# Nanobody substitutions against a P4Ha_N domain-containing protein from Rhabditida

Target sequence: MIITVDKPLVQEDLTGAAIGLLRLQDTYRLDTKDLADGRIYNDQGNYTFTAGDCFEVGKAAYHDGDYYHTIMWMEEAKRRLEEEEVPTASISEILEYLSFSLYKQGNLKHALKFVEELYRIG

Starting nanobody, numbered sequentially along the chain: QVQLQESGGGLVQAGGSLRLSCKASGITFSSNTVTWYRQAPGKERELVALIYSKGSKMTVDSVKGRFTISRDNVQNTVYLEMNNLKPEDTAVYYCNAIDSSKGASYWGQGTQVTVSS

Modelled complex:
Amino acid sequence: MIITVDKPLVQEDLTGAAIGLLRLQDTYRLDTKDLADGRIYNDQGNYTFTAGDCFEVGKAAYHDGDYYHTIMWMEEAKRRLEEEEVPTASISEILEYLSFSLYKQGNLKHALKFVEELYRIG
Amino acid sequence: QVQLQESGGGLVQAGGSLRLSCKASGITFSSNTVTWYRQAPGKERELVALIYSKGSKMTVDSVKGRFTISRDNVQNTVYLEMNNLKPEDTAVYYCNAIDSSKGASYWGQGTQVTVSS
């Protein structure tokens, strides 16, 4: 059996992979940036996550009620989005997940800073 | 063109209740984040409550348990139900909607709420 990488994935496959990654991260207390860089411990994988990839992991955490990892992955998505010439994620959606997840954790002050960023038009 | 119209403000005794409405034309509230802000004389505008595009709700600590935000997609209207009102709730209340596709926001003209002791 030959396993082919770089095949297109359907949304269900991405969600399942994200949940698996989150379980691995939680079990072994892995660093979000390292995982997004394709690193598990000292092993470097063959890919680096886009802002969109980080966003999908964060969204999977959110729907699982895991606000802690939602915040971690959405912050990473936001950081990577700033470096992308062609955006792979929406800043407004990232900020909505960030602000609400912080609010759910009781951190209203930090949540409001991200809400202000959403409304920084006037 | 986008227009937001607040209504439902007025004079009320402490402990009383009011329901504010924000009705929109030119945008569809069911797909936008909508926020209630208030501004007392001489103070900065502050967020009170918001309802996200996906329906989740946030309220600030000073009004938690007293104020409730809701959305009626049929009437394209967002409400702020205010109970157990206090004199410090006295302010002009504004609704705001954000068009996330453009990063632009729209404001209503405001409705005055005055709570007497």

All structures and binding changes here come from a model that assesses predicted interfaces, not from measurement.

## Variant 1: glycine in place of Lys54, threonine in place of Ser56, leucine in place of Ala104

In the binder's CDR2 loop, Lys54 forms a salt bridge with target Glu93 and rests on Tyr97, while Ser56 lies against target Phe100. Ala104, in CDR3, grazes target Ile121. How does this variant compare with the starting baseline?

Result: It is a poorer predicted binder, and the baseline stays. No reliable pose emerges, so the responsible substitution is unclear.

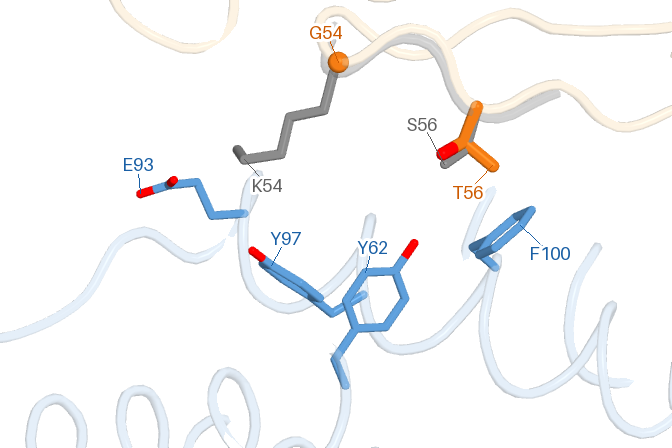
Thr56 and Gly54 are overlaid on the earlier pose near target Tyr62, Glu93, Tyr97 and Phe100, with old side chains gray, new ones orange and target residues blue. Each close-up shows one of several predicted models, with close polar atoms joined by dashes; the text follows the consensus of the predictions, so the two can differ.

## Variant 2: isoleucine in place of Lys54, phenylalanine in place of Ile98, lysine in place of Ser100

Binder Lys54 pairs with target Glu93. In CDR3, Ile98 sits against target Leu118 and Tyr119, and Ser100 skims target Ser92. What follows from trading that salt bridge for more hydrophobic surface?

Result: Predicted affinity increases, and all three substitutions enter the baseline. Ile54 nestles against target Tyr62 and Tyr97, Phe98 extends to target Ile121, and Lys100 makes little contact. Better nonpolar packing may explain the gain, though no substitution is isolated.

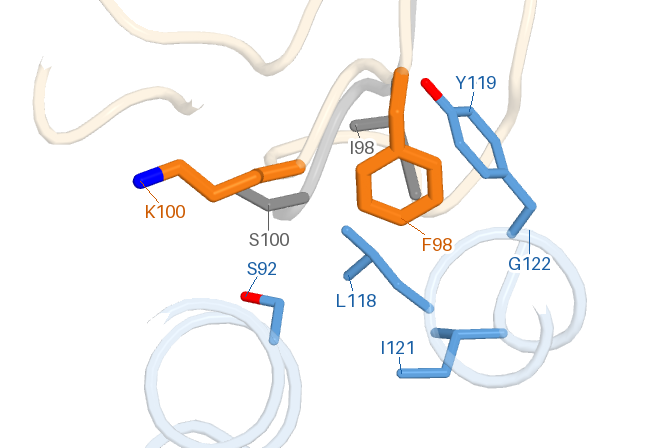
Binder Phe98 and Lys100 appear with target Ser92, Leu118, Tyr119 and Ile121.

## Variant 3: lysine in place of Ser53

Binder Ser53, in CDR2, hydrogen-bonds to target Glu96 through both backbone and side chain. How does a positive charge fare beside this acid?

Result: The substitution is predicted to impair binding severely and is dropped. The model cannot place the binder confidently. Despite its complementary charge, lysine may be too long for this close approach.

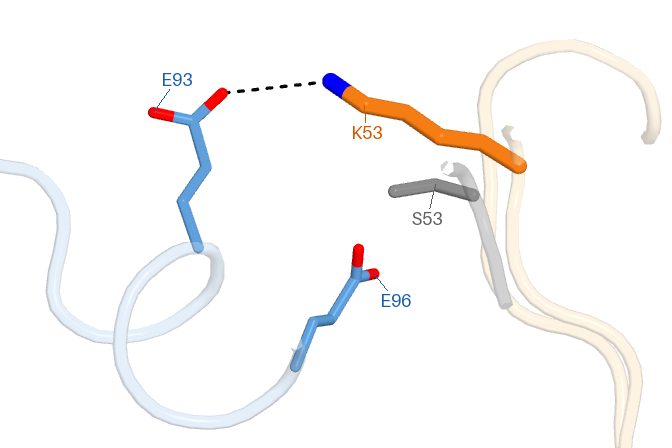
Binder Lys53 is shown with target Glu93 and Glu96.

## Variant 4: proline in place of Ser56, asparagine in place of Lys57, leucine in place of Ala104

Binder Ser56 now hydrogen-bonds to target Tyr62 as well as touching Phe100. Its neighbor Lys57 brushes target Phe100 and Tyr103, and binder Ala104 grazes target Gly122. What do these substitutions do together?

Result: The variant comes out behind in the prediction and is set aside, with no dependable pose. Proline could constrain the CDR2 backbone, but its effect is not separated from the others.

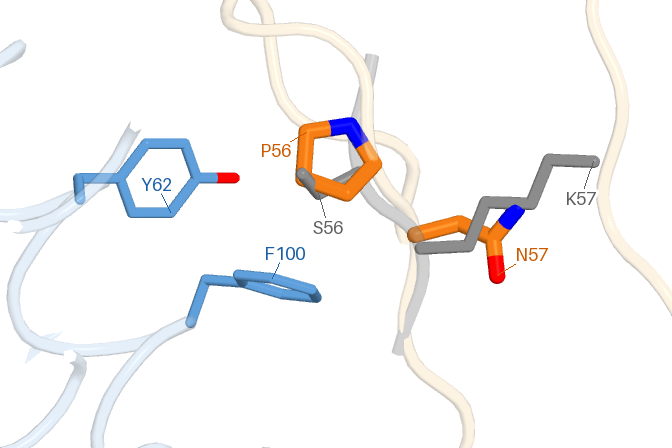
Binder Pro56 and Asn57 appear near target Tyr62 and Phe100.

## Variant 5: glutamine in place of Tyr52, valine in place of Ser53, aspartate in place of Ser105

In CDR2, Tyr52 covers target Glu96, Ser99 and Phe100 and hydrogen-bonds to Ser99, while Ser53 bonds to Glu96. CDR3's Ser105 touches target Tyr119. How does the interface respond?

Result: Predicted affinity decreases sharply, so the baseline stands. The pose is uncertain; losing both an aromatic ring and the hydroxyl beside Glu96 is a plausible cause.

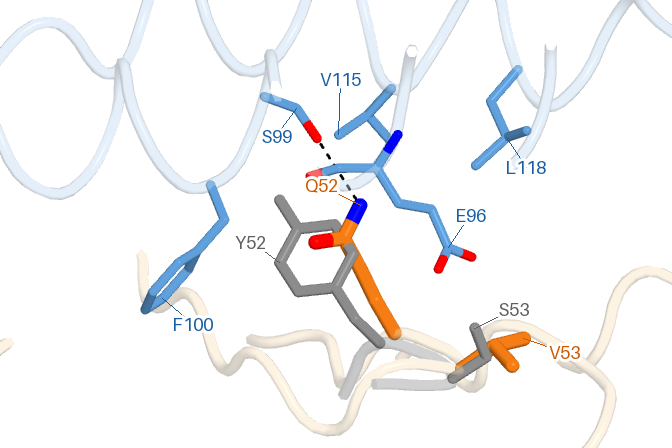
Binder Gln52 and Val53 are drawn with target Glu96, Ser99 and Phe100.

## Variant 6: leucine in place of Ser56

Binder Ser56 lies beside target Tyr62 and Phe100. What does a larger hydrophobic side chain do next to these rings?

Result: Leucine is computed to be highly unfavorable and is not kept. No convincing pose is found. The position probably lacks room, however hydrophobic its surroundings.

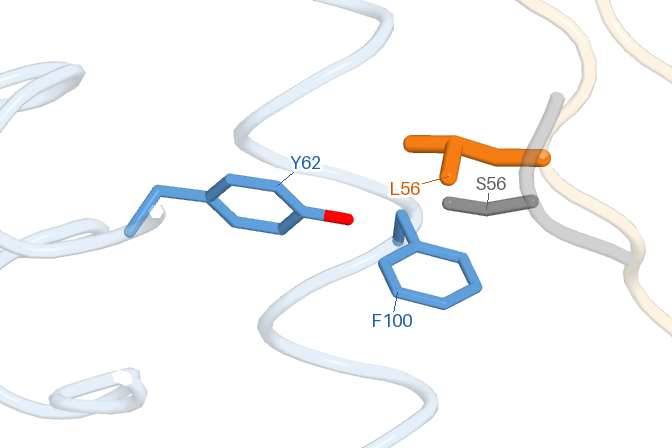
Binder Leu56 is shown with target Tyr62 and Phe100.

## Variant 7: aspartate in place of Ser53

Binder Ser53 hydrogen-bonds to target Glu96. What happens when one acid faces another?

Result: Predicted binding is about the same, and serine stays. Asp53 sits near the like charge, and the hydrogen bonds to Glu96 from this position and binder Thr33 disappear. Binder Lys100, however, gains a salt bridge to Glu96, which may compensate. Given the lysine result, size seems to matter more than charge here.

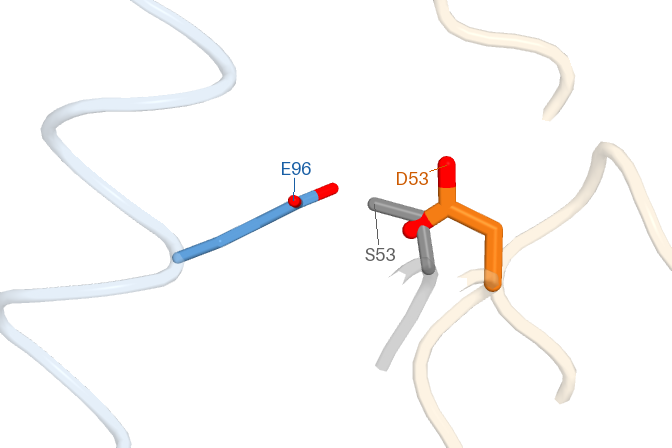
Binder Asp53 appears beside target Glu96.

## Variant 8: valine in place of Ala104

Binder Ala104 only grazes the target's last residue, Gly122. Does added bulk matter here?

Result: The prediction is essentially unchanged, and alanine remains. Valine makes the same glancing contact, suggesting a position at the interface's margin.

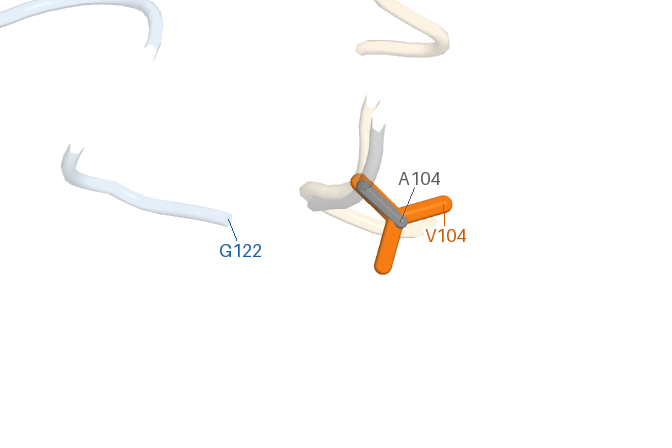
Binder Val104 is drawn with target Gly122.

## Variant 9: tryptophan in place of Met58, tyrosine in place of Phe98, serine in place of Gly103

CDR2's Met58 contacts target Tyr103, Leu108 and Leu112. In CDR3, Phe98 lies on target Leu118, Tyr119 and Ile121, and Gly103 shares a backbone hydrogen bond with target Gly122. What comes of enlarging all three?

Result: This is a much poorer predicted binder, and it is discarded. Crowding or a changed CDR3 shape is possible, but without a trustworthy pose the cause stays open.

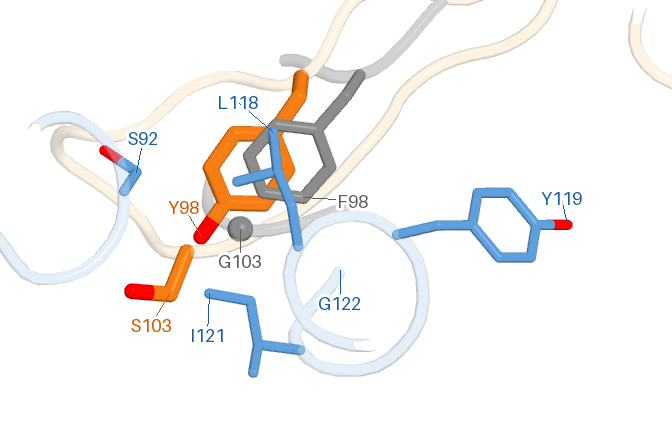
Binder Tyr98 and Ser103 appear with target Leu118, Tyr119, Ile121 and Gly122.

## Variant 10: phenylalanine in place of Tyr52, arginine in place of Phe98

Binder Tyr52 hydrogen-bonds to target Ser99, while binder Phe98 makes nonpolar contacts around target Leu118. What if the first site becomes less polar and the second more so?

Result: The pair is predicted to improve binding and joins the baseline. Phe52 loses the hydrogen bond but adds target Val115 and Leu118 to its contacts. Arg98 rests on target Tyr119 and hydrogen-bonds to the backbone of Leu118 and Ile121. Arginine plausibly suits the exposed carbonyls at this helix end, though this variant cannot apportion credit.

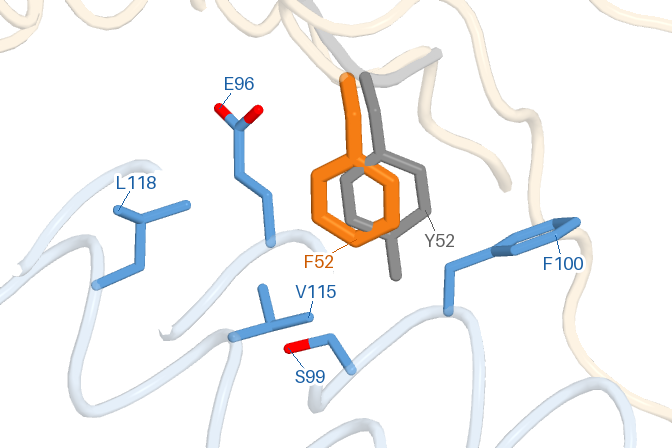
Binder Phe52 is shown with target Glu96, Ser99, Phe100, Val115 and Leu118.

## Variant 11: glycine in place of Ser56

Binder Ser56 bonds to target Tyr62 and touches Phe100. What is the effect of removing its side chain?

Result: Glycine comes out ahead in the prediction and is carried forward. It scarcely meets Phe100 and loses the Tyr62 bond, while binder Met58 gains contact with target Leu108. Glycine may relieve crowding or ease the CDR2 turn, consistent with the setbacks in variants carrying threonine, proline or leucine here.

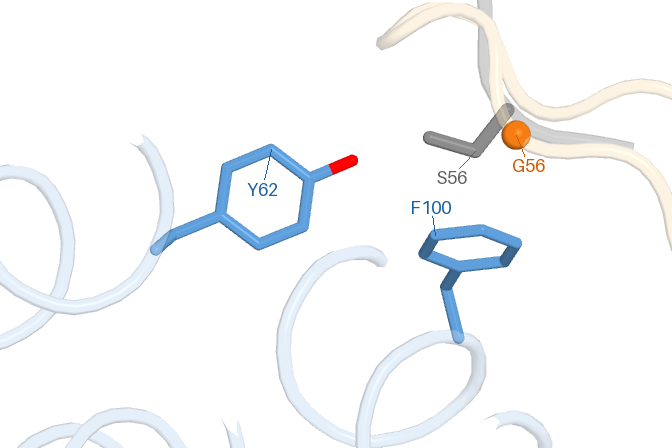
Binder Gly56 appears near target Tyr62 and Phe100.

## Variant 12: methionine in place of Phe52, glycine in place of Ser105

Binder Phe52 spans target Glu96, Ser99, Phe100 and Val115, and binder Ser105 touches target Tyr119. How do more flexible residues compare?

Result: Predicted affinity decreases steeply, and neither is kept. Met52 retains only Glu96, Gly105 has no steady contact, and binder Met58 and Asp61 lose target Leu108. Methionine probably cannot replace the ring's broad face, although glycine may contribute to the loss.

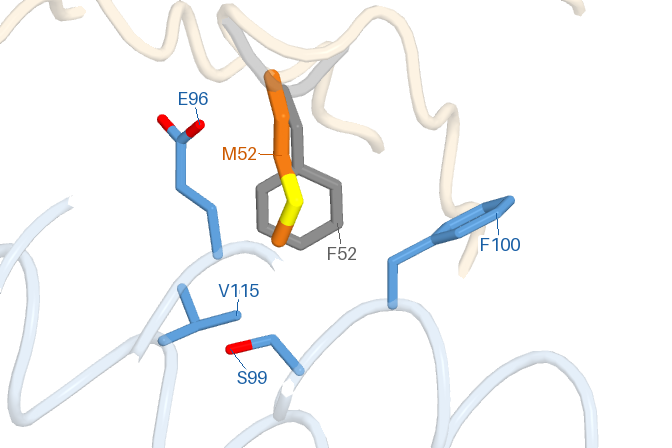
Binder Met52 is drawn with target Glu96, Ser99, Phe100 and Val115.

## Variant 13: isoleucine in place of Met58, isoleucine in place of Asn96, threonine in place of Arg98

Binder Met58 reaches target Ser99, Tyr103, Leu108 and Val115. In CDR3, Asn96 hydrogen-bonds to target Tyr119, and Arg98 to the backbone of target Leu118. How do branched side chains serve these sites?

Result: The combination is computed to be unfavorable, leaving the baseline intact. Ile58 touches only Tyr103. Ile96 and Thr98 still meet Tyr119, but the hydrogen bonds are gone. Reduced reach and lost polar contacts could both matter.

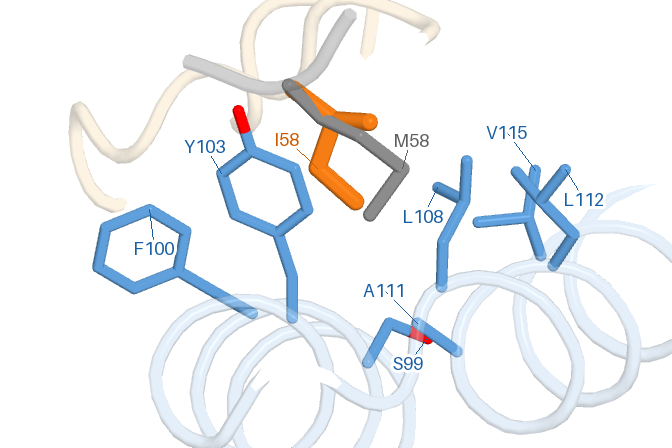
Binder Ile58 appears with target Ser99, Tyr103, Leu108 and Val115.

## Variant 14: tyrosine in place of Phe52

Binder Phe52 lies against target Glu96, Ser99, Phe100 and Val115. What does restoring the hydroxyl do?

Result: The two are about level in the prediction, so phenylalanine stays. Tyr52 regains the Ser99 hydrogen bond and gives up Val115. The shared ring appears to be what counts, which points to Arg98 as the likelier source of variant 10's gain.

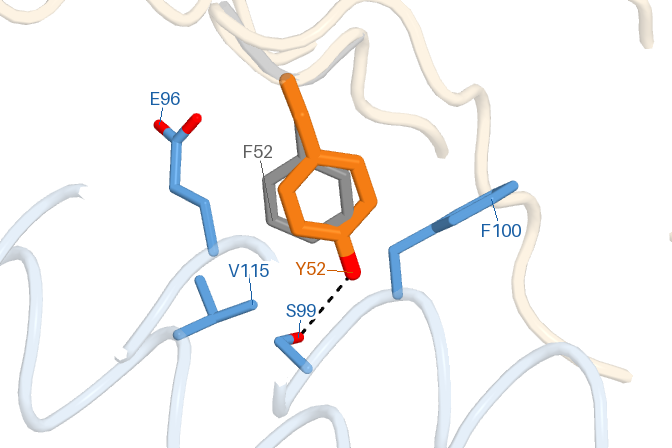
Binder Tyr52 is shown with target Glu96, Ser99, Phe100 and Val115.

## Variant 15: phenylalanine in place of Arg98

Binder Arg98 lies along target Leu118 and Tyr119 and bonds to the Leu118 backbone. How does the earlier ring compare now?

Result: Phenylalanine is predicted to impair binding, and arginine is retained. Phe98 touches more of the target, including Ile121 and Gly122, but cannot make that hydrogen bond. Binder Ser53 and Ile54 also lose their backbone bonds to target Glu96. Polar anchoring seems worth more here than extra packing.

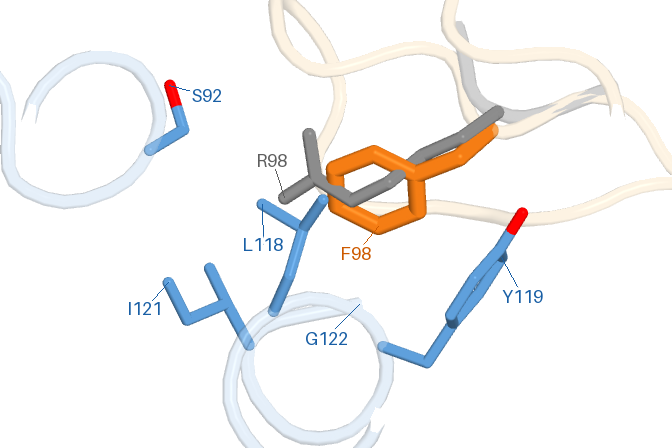
Binder Phe98 appears with target Leu118, Tyr119, Ile121 and Gly122.

## Variant 16: phenylalanine in place of Gly56, threonine in place of Arg98

Binder Gly56 skims target Phe100, and binder Arg98 reaches the backbone of target Leu118. What happens when one grows and the other shrinks?

Result: The variant falls far behind in the prediction and is dropped, with no well-defined pose. Either substitution could be responsible: bulk may crowd position 56, and threonine is probably too short to replace arginine.

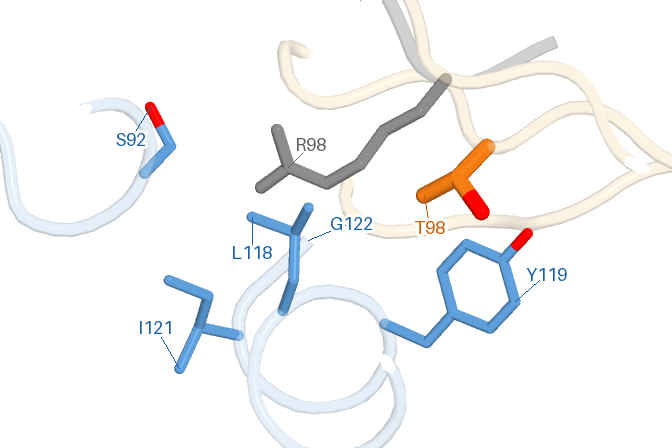
Binder Thr98 is drawn with target Leu118, Tyr119 and Ile121.

## Variant 17: tyrosine in place of Thr33, isoleucine in place of Phe52

Binder Thr33, in CDR1, hydrogen-bonds to target Glu96, which binder Phe52 also touches. What if position 33 carries the ring instead?

Result: The pair is computed to be strongly unfavorable, and the baseline holds. No pose is well supported. Tyr33 may crowd Glu96, while Ile52 may leave the ring's site underfilled.

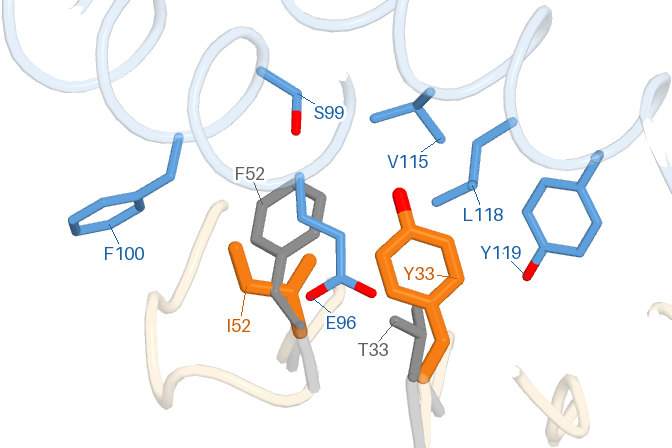
Binder Ile52 and Tyr33 appear with target Glu96, Ser99, Phe100 and Val115.

## Variant 18: tyrosine in place of Phe52, leucine in place of Ala104

Binder Phe52 rests on the target surface around Ser99, and binder Ala104 grazes target Gly122. How do these substitutions combine?

Result: Predicted affinity hardly moves, and neither is adopted. Tyr52 again bonds to Ser99, while Leu104 finds no lasting contact. This tolerance suggests that the losses in variants 1 and 4 stem from their CDR2 substitutions.

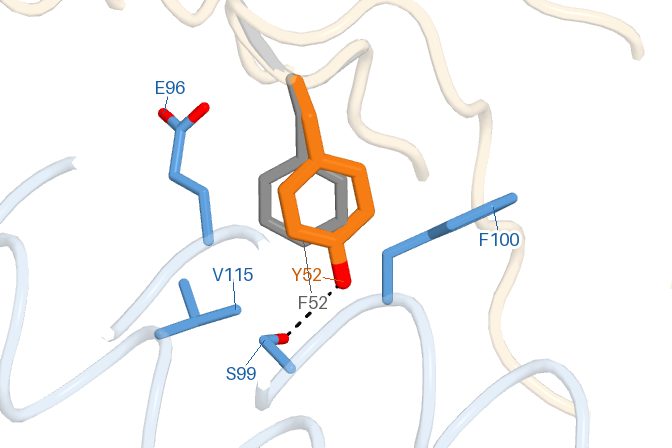
Binder Tyr52 is drawn with target Glu96, Ser99, Phe100 and Val115.

## Variant 19: valine in place of Phe52, lysine in place of Gly103

Binder Phe52 contacts target Glu96, Ser99, Phe100 and Val115, while binder Gly103 now only brushes target Gly122. What do valine and lysine bring?

Result: They are predicted to impair binding greatly and are not kept. The model settles on no clear pose. Every variant lacking a ring at position 52 falls far behind, though each, like this one, carries other substitutions.

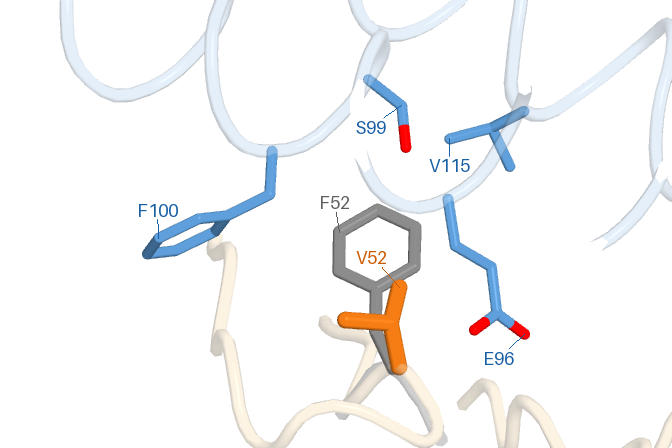
Binder Val52 appears with target Glu96, Ser99, Phe100 and Val115.

## The final design

Variant 11 is the best overall and a far better predicted binder than the start, with a moderately confident modelled interface. It carries phenylalanine in place of Tyr52, isoleucine in place of Lys54, glycine in place of Ser56, arginine in place of Ile98 and lysine in place of Ser100.

Final sequence: QVQLQESGGGLVQAGGSLRLSCKASGITFSSNTVTWYRQAPGKERELVALIFSIGGKMTVDSVKGRFTISRDNVQNTVYLEMNNLKPEDTAVYYCNARDKSKGASYWGQGTQVTVSS

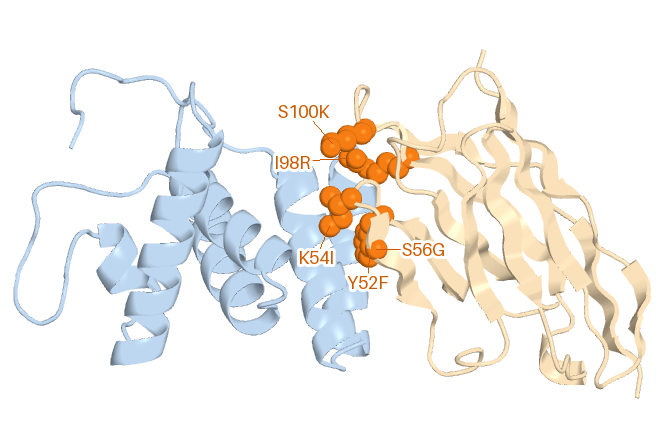
The final complex shows the target in pale blue, the binder in pale orange and side chains that differ from the start as orange spheres.

## What this target wants from a binder

On the target's mostly helical surface, the predictions favor an aromatic ring at binder position 52, either phenylalanine or tyrosine, against target Glu96, Ser99 and Phe100. Beside it they favor a small residue at 53 and glycine at 56. Target Glu96 accepts hydrogen bonds from binder Thr33, Ser53 and the Ile54 backbone.

At binder position 98, they favor arginine, long enough to lie along target Tyr119 and bond to the Leu118 backbone. Binder Thr35 and Asn96 also hydrogen-bond to Tyr119.

With less direct evidence, they support hydrophobic Ile54 against target Tyr97, Lys100 paired with target Glu93, and flexible Met58 reaching target Tyr103, Leu108 and Val115. Binder Leu47 and Leu50, never varied, cover target Leu112 and Val115.

The predictions argue against lysine at binder position 53, bulk at 56, losing the ring at 52 and replacing Arg98 with phenylalanine or, less certainly, threonine. Enlarging Ala104 offers no predicted gain.